The target is a tetratricopeptide repeat protein from Actinomycetota.

Target sequence: MSEAASAMSKAVELLRENKSPMALELACTLGEWWYSSKEYSKTIECMEECAREHLVDGNELGAANDFYLIGCAWRELKEYESAIETFVEARSYFKAAHEVIQVARCDQKLAHCYVELGNAEEALRYAQKSADVFATAHDQRRLTYASFELGRAQVLNGEVEEGLSTLERVLDVATESEPRDFEFIVAIEKRIAEILHTMGRSEEAVEIERRIASVAEILED

Starting binder sequence: MPDLTIEEIEELIRRSGDESAARAFREAAENGRLSPEELAILASALLIYAERQEQRQELREEL

In silico complex, binder last:
Amino acid sequence: MSEAASAMSKAVELLRENKSPMALELACTLGEWWYSSKEYSKTIECMEECAREHLVDGNELGAANDFYLIGCAWRELKEYESAIETFVEARSYFKAAHEVIQVARCDQKLAHCYVELGNAEEALRYAQKSADVFATAHDQRRLTYASFELGRAQVLNGEVEEGLSTLERVLDVATESEPRDFEFIVAIEKRIAEILHTMGRSEEAVEIERRIASVAEILED
Amino acid sequence: MPDLTIEEIEELIRRSGDESAARAFREAAENGRLSPEELAILASALLIYAERQEQRQELREEL
Repeated sequence: MSEAASAMSKAVELLRENKSPMALELACTLGEWWYSSKEYSKTIECMEECAREHLVDGNELGAANDFYLIGCAWRELKEYESAIETFVEARSYFKAAHEVIQVARCDQKLAHCYVELGNAEEALRYAQKSADVFATAHDQRRLTYASFELGRAQVLNGEVEEGLSTLERVLDVATESEPRDFEFIVAIEKRIAEILHTMGRSEEAVEIERRIASVAEILED
Repeated sequence: MPDLTIEEIEELIRRSGDESAARAFREAAENGRLSPEELAILASALLIYAERQEQRQELREEL
């Protein structure tokens, strides 16, 4: 990995010295490779340069895609304020280009960030907007992710029964989906169990926690 | 890559599925400013780029 990344970085420099348009494509590929390798700080550094170059070239959609990945990297670092600023910038370019699905993808990420920061009002607003778009588009997978944030936002806003109902529906859909996203299912179950404990429904919470432990054992093997 | 000509390397990159990468390699080689070592590094990186396009699409779909 690091020898290949070093070669890629050197190749970007060589292509830039020759003013090759391929330099930017290679740099973006490297930045995305850093993200897949969970090197989020390197992702941000690399993709910020890509975004600047895309804007100099007048390629606003290219820059929007770069900002989106930067926002994802900030979110993985749990830097939610930075992630929000970046997703808002990506969203602005996608909206100007009438990229309705890409705007909704930004909105789903914004909802997540606002939930993590405890801002129920913004979390609800963005989660509902993204869910509405994904429902209209018949994008069930993305609708399920947006609905997870909506359920979390509802609980955060004091709408505990409604939020729990939403999360239970999300869990049903996620467990029937292919390919099955076990990490997502566990995340949903953890939130449901936490909520059930706060409601005094401890027997139901413990049953869910038992299922979580069973799945965790399988994933680690 | 020490045994391949520039034309053979260009074709290898092109067969990996990317005409733009192959063109970039040829143009860099024709410039005459790059050492054989630098050309080998460039070729390796462009092959990695070409091979990773499917993974890039998968990432974009997942995020």

Nothing here has been assayed; all structures and effects on binding are model predictions.

The first candidate makes the mutations L46I, R52H and L63Y in the starting binder. L46 grazes target L15 and M22, R52 rests on target W33, and the terminal L63 lies against target Y35 and C72 while its backbone hydrogen-bonds to Y68 and K109. Predicted binding after these mutations is far worse than that of the start, which remains the incumbent. No reliable bound arrangement emerges, so contacts cannot explain the loss.

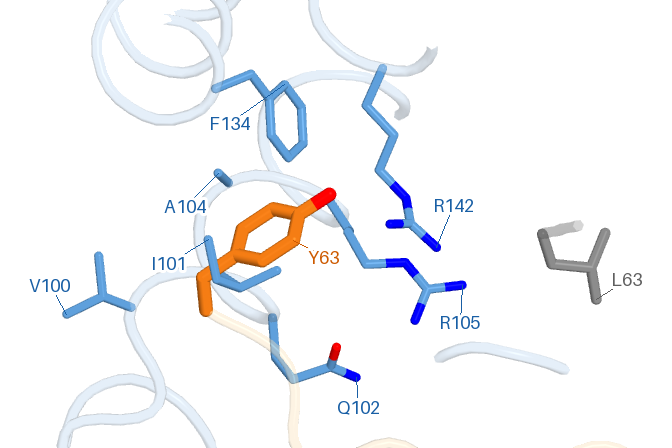
L63Y, with the variant overlaid on the earlier pose near target Q102, R105 and R142; old side chains are gray, new ones orange and target residues blue. In every panel, a dashed line is a polar contact in that particular model; the text follows the consensus of the predictions, so the two can differ.

The next candidate changes only the binder residue resting on target W33, with R52F. Modelled engagement of the target intensifies, and this becomes the incumbent. F52 keeps W33 and adds target T29 and E32, although binder I48 gives up its own contact with W33. A rigid aromatic ring probably covers this patch better than a flexible, charged chain.

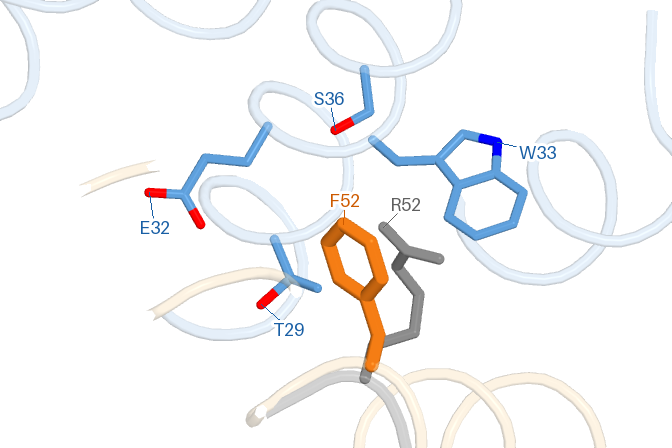
R52F with target T29, E32, W33 and S36.

G32L, I48Y and E62Y come together. Binder G32 and E62 have no consistent partner, and I48 sits on target A4 and M8. Carrying these mutations, the binder is predicted to interact more strongly than the incumbent, and all three are carried forward. L32 reaches target E17 and N18, and binder A28 now meets N18 too. Y48 covers target A4 and A7, while Y62 only skims R141, Y145 and D181. The wider footprint may explain the gain, but no single mutation can be credited.

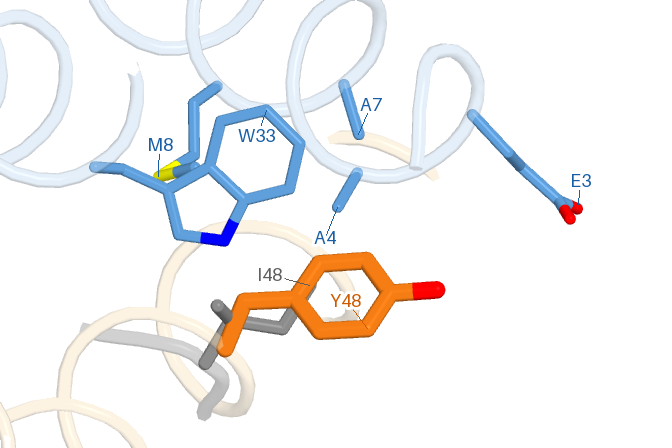
I48Y with target E3, A4, A7, M8 and W33.

Another candidate combines E27D, I41E and L63S. Binder E27 brushes target N18, I41 lies on target A7 and K10, and L63 still rests on target Y35 and C72. The computed binding verdict is much worse, so the incumbent stays. D27 still brushes N18, but E41 loses A7, and S63 keeps only backbone hydrogen bonds, to target Y68 and R105. Giving up nonpolar contact at these separate sites is a plausible cause.

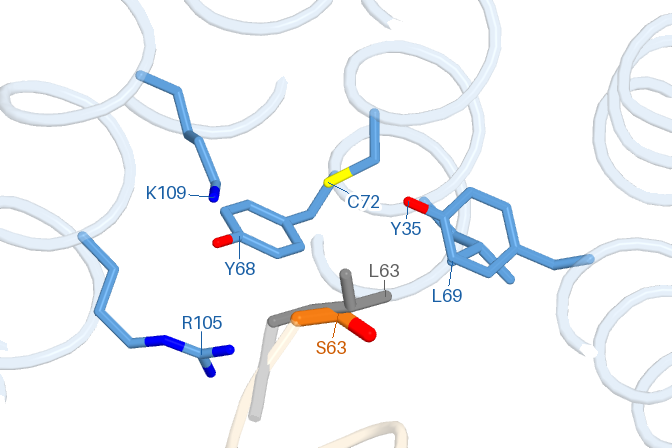
L63S with target Y35, Y68, L69, C72, R105 and K109.

Consider A24R, which replaces a small side chain on the binder's second helix that touches target M22. It greatly hurts predicted binding and is dropped. R24 still touches M22, but binder A28 and N31 lose target N18, and L32 loses target E17. A long, charged residue may fit poorly here and displace the end of the helix.

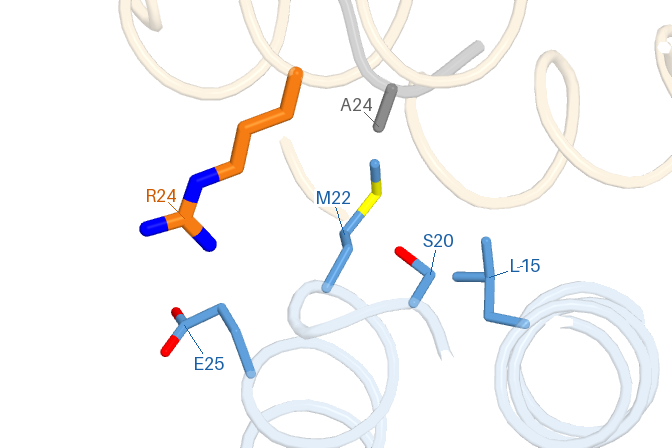
A24R with target L15, S20, M22 and E25.

In the candidate with L42M, Q55N and R60D, the outgoing L42 contacts target A11 and L15, Q55 skims target S36, and R60 forms a salt bridge with target E32 and a backbone hydrogen bond to R105. Predicted binding is worse than that of the incumbent, which stands. M42 keeps the leucine's partners and adds target L14, N55 has no lasting contact, and D60 makes only a backbone hydrogen bond to target K109. The charge reversal, which removes the bridge to E32, is a likely contributor, though it is not isolated.

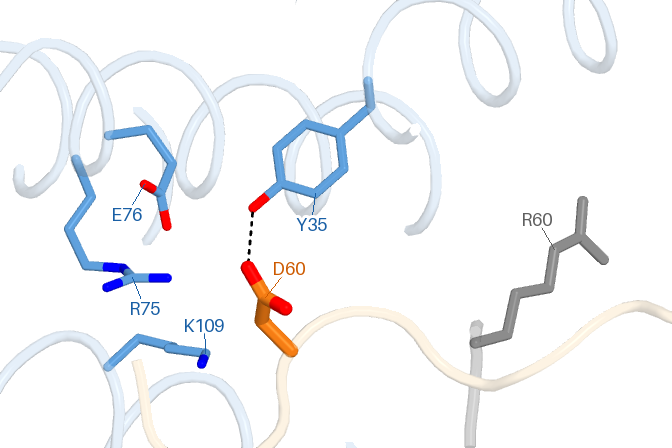
R60D, with the earlier binder overlaid on the new pose, near target Y35, R75, E76 and K109.

L42A, A45Y and R56K all fall on the binder's third helix. L42 covers target A11 and L15, and A45 fits against target A7 and M8. R56 forms salt bridges with target E25 and E32 and hydrogen-bonds to T29. Modelled engagement wanes sharply, and the candidate is set aside. It has no dependable pose to inspect. On chemical grounds, A42 could leave a gap, Y45 could crowd the target helix, and K56 may not reproduce arginine's branching network.

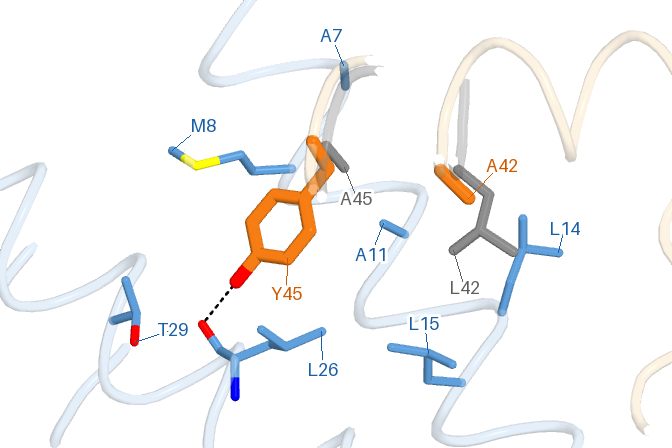
A45Y and L42A with target A7, M8, A11, L14, L15, L26 and T29.

E38Q removes the charge from a binder residue lying against target L14. Carrying it, the binder forms a predicted interaction that roughly matches the incumbent's, and E38 is retained. Q38 lies against L14 as well, suggesting that this contact uses the carbon portion common to both side chains.

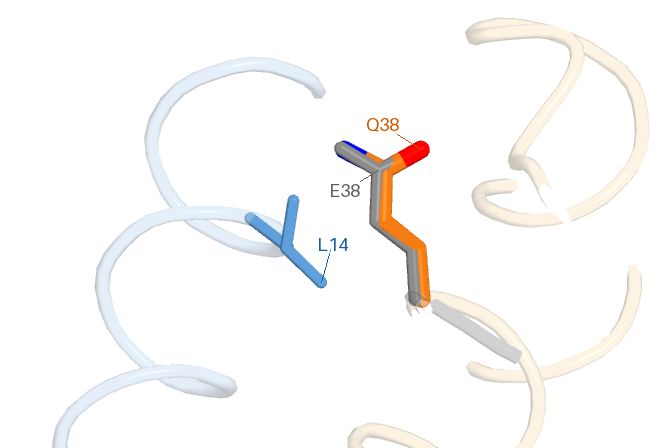
E38Q with target L14.

A24R returns alongside N31R and A45G. In the incumbent, A24 touches target M22, N31 hydrogen-bonds to target N18, and A45 meets target A7 and M8. Predicted binding comes out far worse, and none of these is kept. R24 gains a salt bridge to target E25, but R31 has no stable partner and G45 makes only glancing contacts. Glycine may also loosen the helix. Since A24R is very costly alone, the cost of the other mutations is unclear.

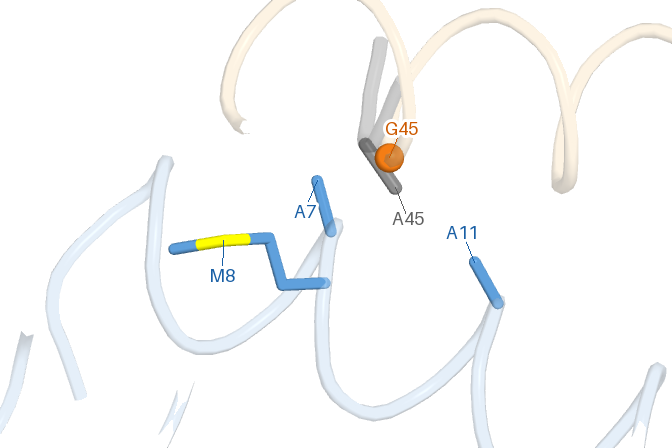
A45G with target A7, M8 and A11.

Take A21M, at another binder alanine facing target M22. It hurts modelled binding, so the alanine stays. M21 keeps M22 and reaches target E25, but binder D18 now sits near that same like-charged glutamate, and the second helix loses its contacts with target E17 and N18. The larger side chain probably shifts the helix, at a cost that outweighs the added contact.

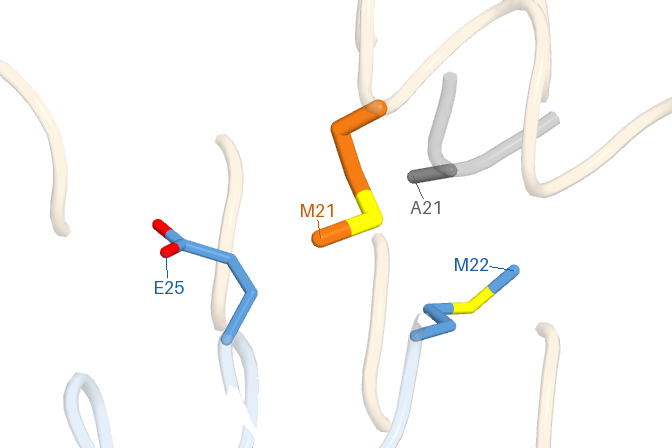
A21M with target M22 and E25.

Q55E adds a charge where the binder only skims target S36. Predicted binding after this mutation is about on par with that of the incumbent, which is retained. E55 skims S36 too, while binder F52 loses its contact with that serine. Position 55 seems too peripheral for this swap to matter much.

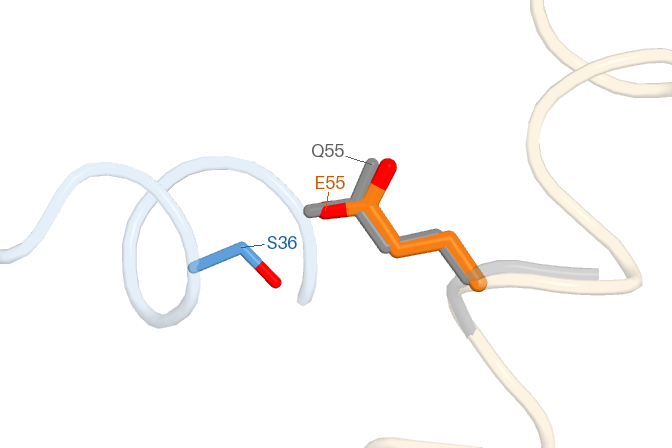
Q55E with target S36.

The following candidate carries A28W, R56L and L63M. Binder A28 touches target N18, R56 links target E25, T29 and E32, and L63 rests on target Y35 and C72. Computed engagement falls steeply, leaving the incumbent in place. W28 reaches target L15 and M22 and hydrogen-bonds to S20, but binder N31 and L32 lose target N18 and E17, respectively. M63 lies on target Y35, Y68 and L69. L56 merely touches target E32, and the missing salt bridges and hydrogen bond may outweigh the new packing.

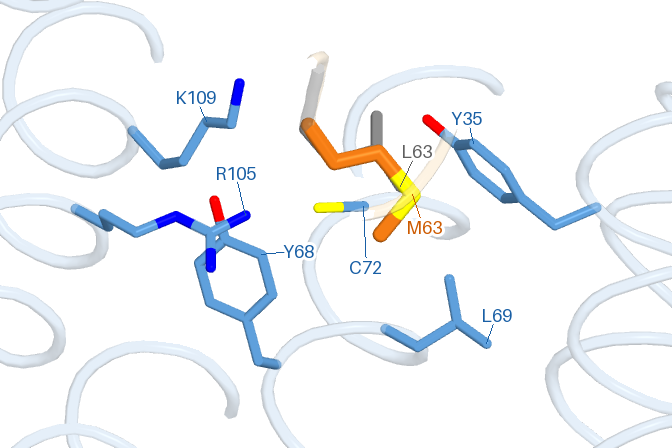
L63M with target Y35, Y68, L69, C72, R105 and K109.

I41D, Y49H and E61Y are tried together. Binder I41 contacts target A7 and K10. Y49 spans target M22, E25, L26 and T29 and hydrogen-bonds to E25, while E61 forms salt bridges with target R141 and R142. With these mutations the predicted interaction is weaker than the incumbent's, and they are discarded. D41 gains a salt bridge to K10, but H49 loses M22 and moves its hydrogen bond to T29. Y61 keeps backbone hydrogen bonds to the arginines without the charge pairing. Either loss could contribute.

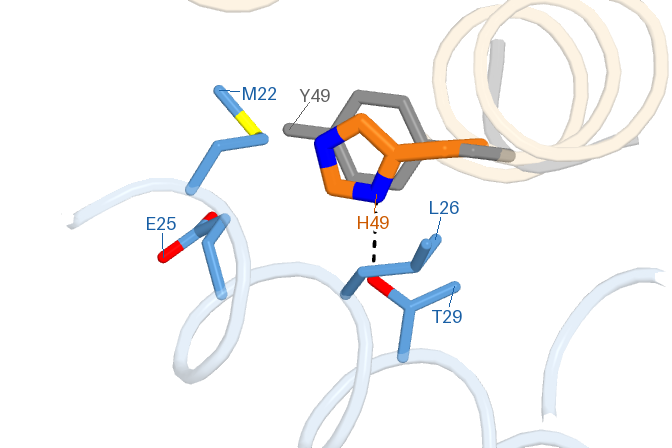
Y49H with target M22, E25, L26 and T29.

Y49A, on its own, removes the ring that spans target M22, E25, L26 and T29. The modelled verdict on binding is worse, and the tyrosine stays. A49 barely reaches target M8, L26 and T29, and the hydrogen bond to E25 is gone. This site appears to favor a large ring with a polar tip, consistent with the histidine candidate.

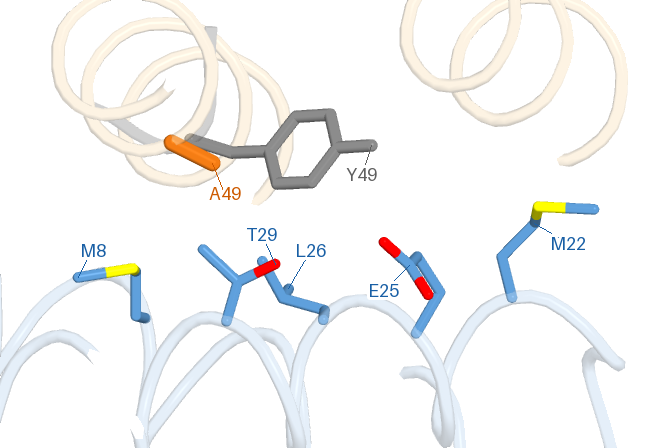
Y49A with target M8, M22, E25, L26 and T29.

Now consider A24L, a nonpolar replacement for the binder alanine against target M22. It hurts predicted binding, though less than arginine does, and is not kept. L24 still touches M22, and the contacts with target E17 and N18 again disappear. Size therefore seems to matter here, with arginine's length or charge perhaps adding to the cost. However, those contacts also vanish with Y49A on another helix, so their loss is not specific evidence of crowding.

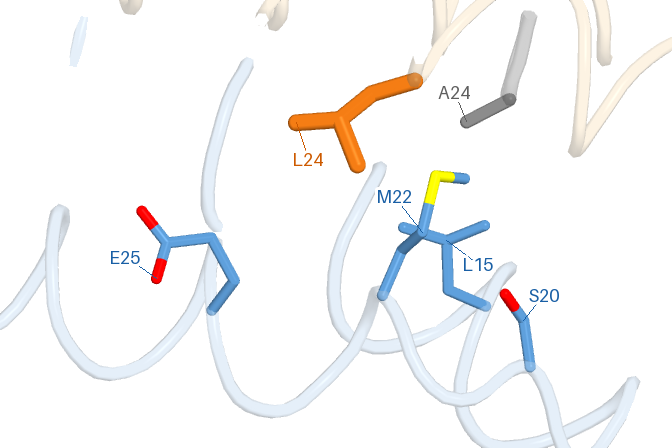
A24L with target L15, S20, M22 and E25.

A further candidate has L32K, F52R and R60K. Binder L32 lies on target E17 and N18, F52 covers target T29, E32, W33 and S36, and R60 pairs with target E32. Binding after these mutations is predicted to be far worse than that of the incumbent, which holds. Neither K32 nor R52 finds a consistent contact, and K60 keeps only the backbone hydrogen bond to target R105. Undoing R52F probably accounts for part of the loss, and positive charge alone does not preserve the bridge at position 60.

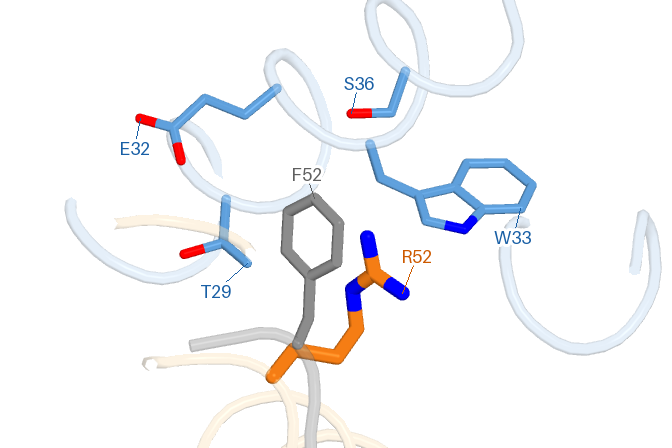
F52R with target T29, E32, W33 and S36.

L46E puts an acid in place of a binder leucine that rests on target M22. Predicted engagement drops sharply, and the leucine is kept. E46 has no persistent target contact, and the contacts with target E17 and N18 are lost. A carboxylate is probably costly to bury beside the nonpolar target residues L15, M22 and L26.

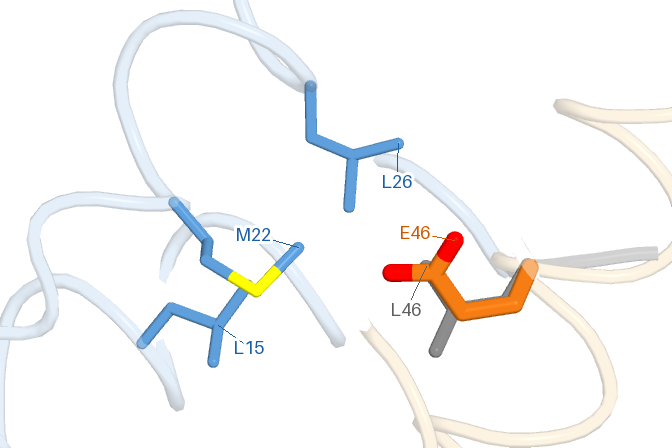
L46E with target L15, M22 and L26.

The best design overall carries G32L, I48Y, R52F and E62Y. It is predicted to bind better than the start, with a confidently modelled interface.

Final binder sequence: MPDLTIEEIEELIRRSGDESAARAFREAAENLRLSPEELAILASALLYYAEFQEQRQELREYL

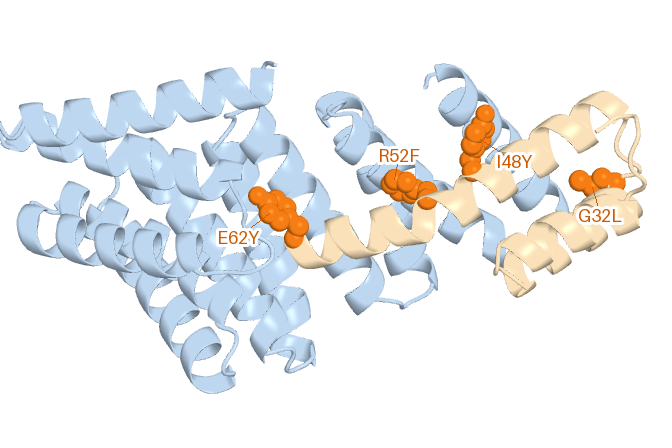
The final complex, with the target pale blue, the binder pale orange and side chains that differ from the start as orange spheres.

The predictions favor a binder that covers the target's nonpolar helical surface and pairs with the charges beside it. Single mutations give the clearest guidance: phenylalanine at binder position 52 over target T29 and W33, tyrosine at 49 across target M22 to T29, leucine at 46 against target M22, and small residues at 21 and 24 facing that same methionine. Positions 38 and 55 tolerate either glutamate or glutamine.

Evidence from combined mutations is less certain. It favors keeping binder L32 on target E17 and N18, Y48 on target A4 and A7, and I41, L42 and A45 along target A7 to L15. It also favors R56 and R60 at the target's acidic E25 and E32, E61 at target R141 and R142, and L63 on target Y35 and C72. The predictions argue against bulk at binder positions 21 and 24, an acid at 46, a smaller side chain at 49, and arginine at 52.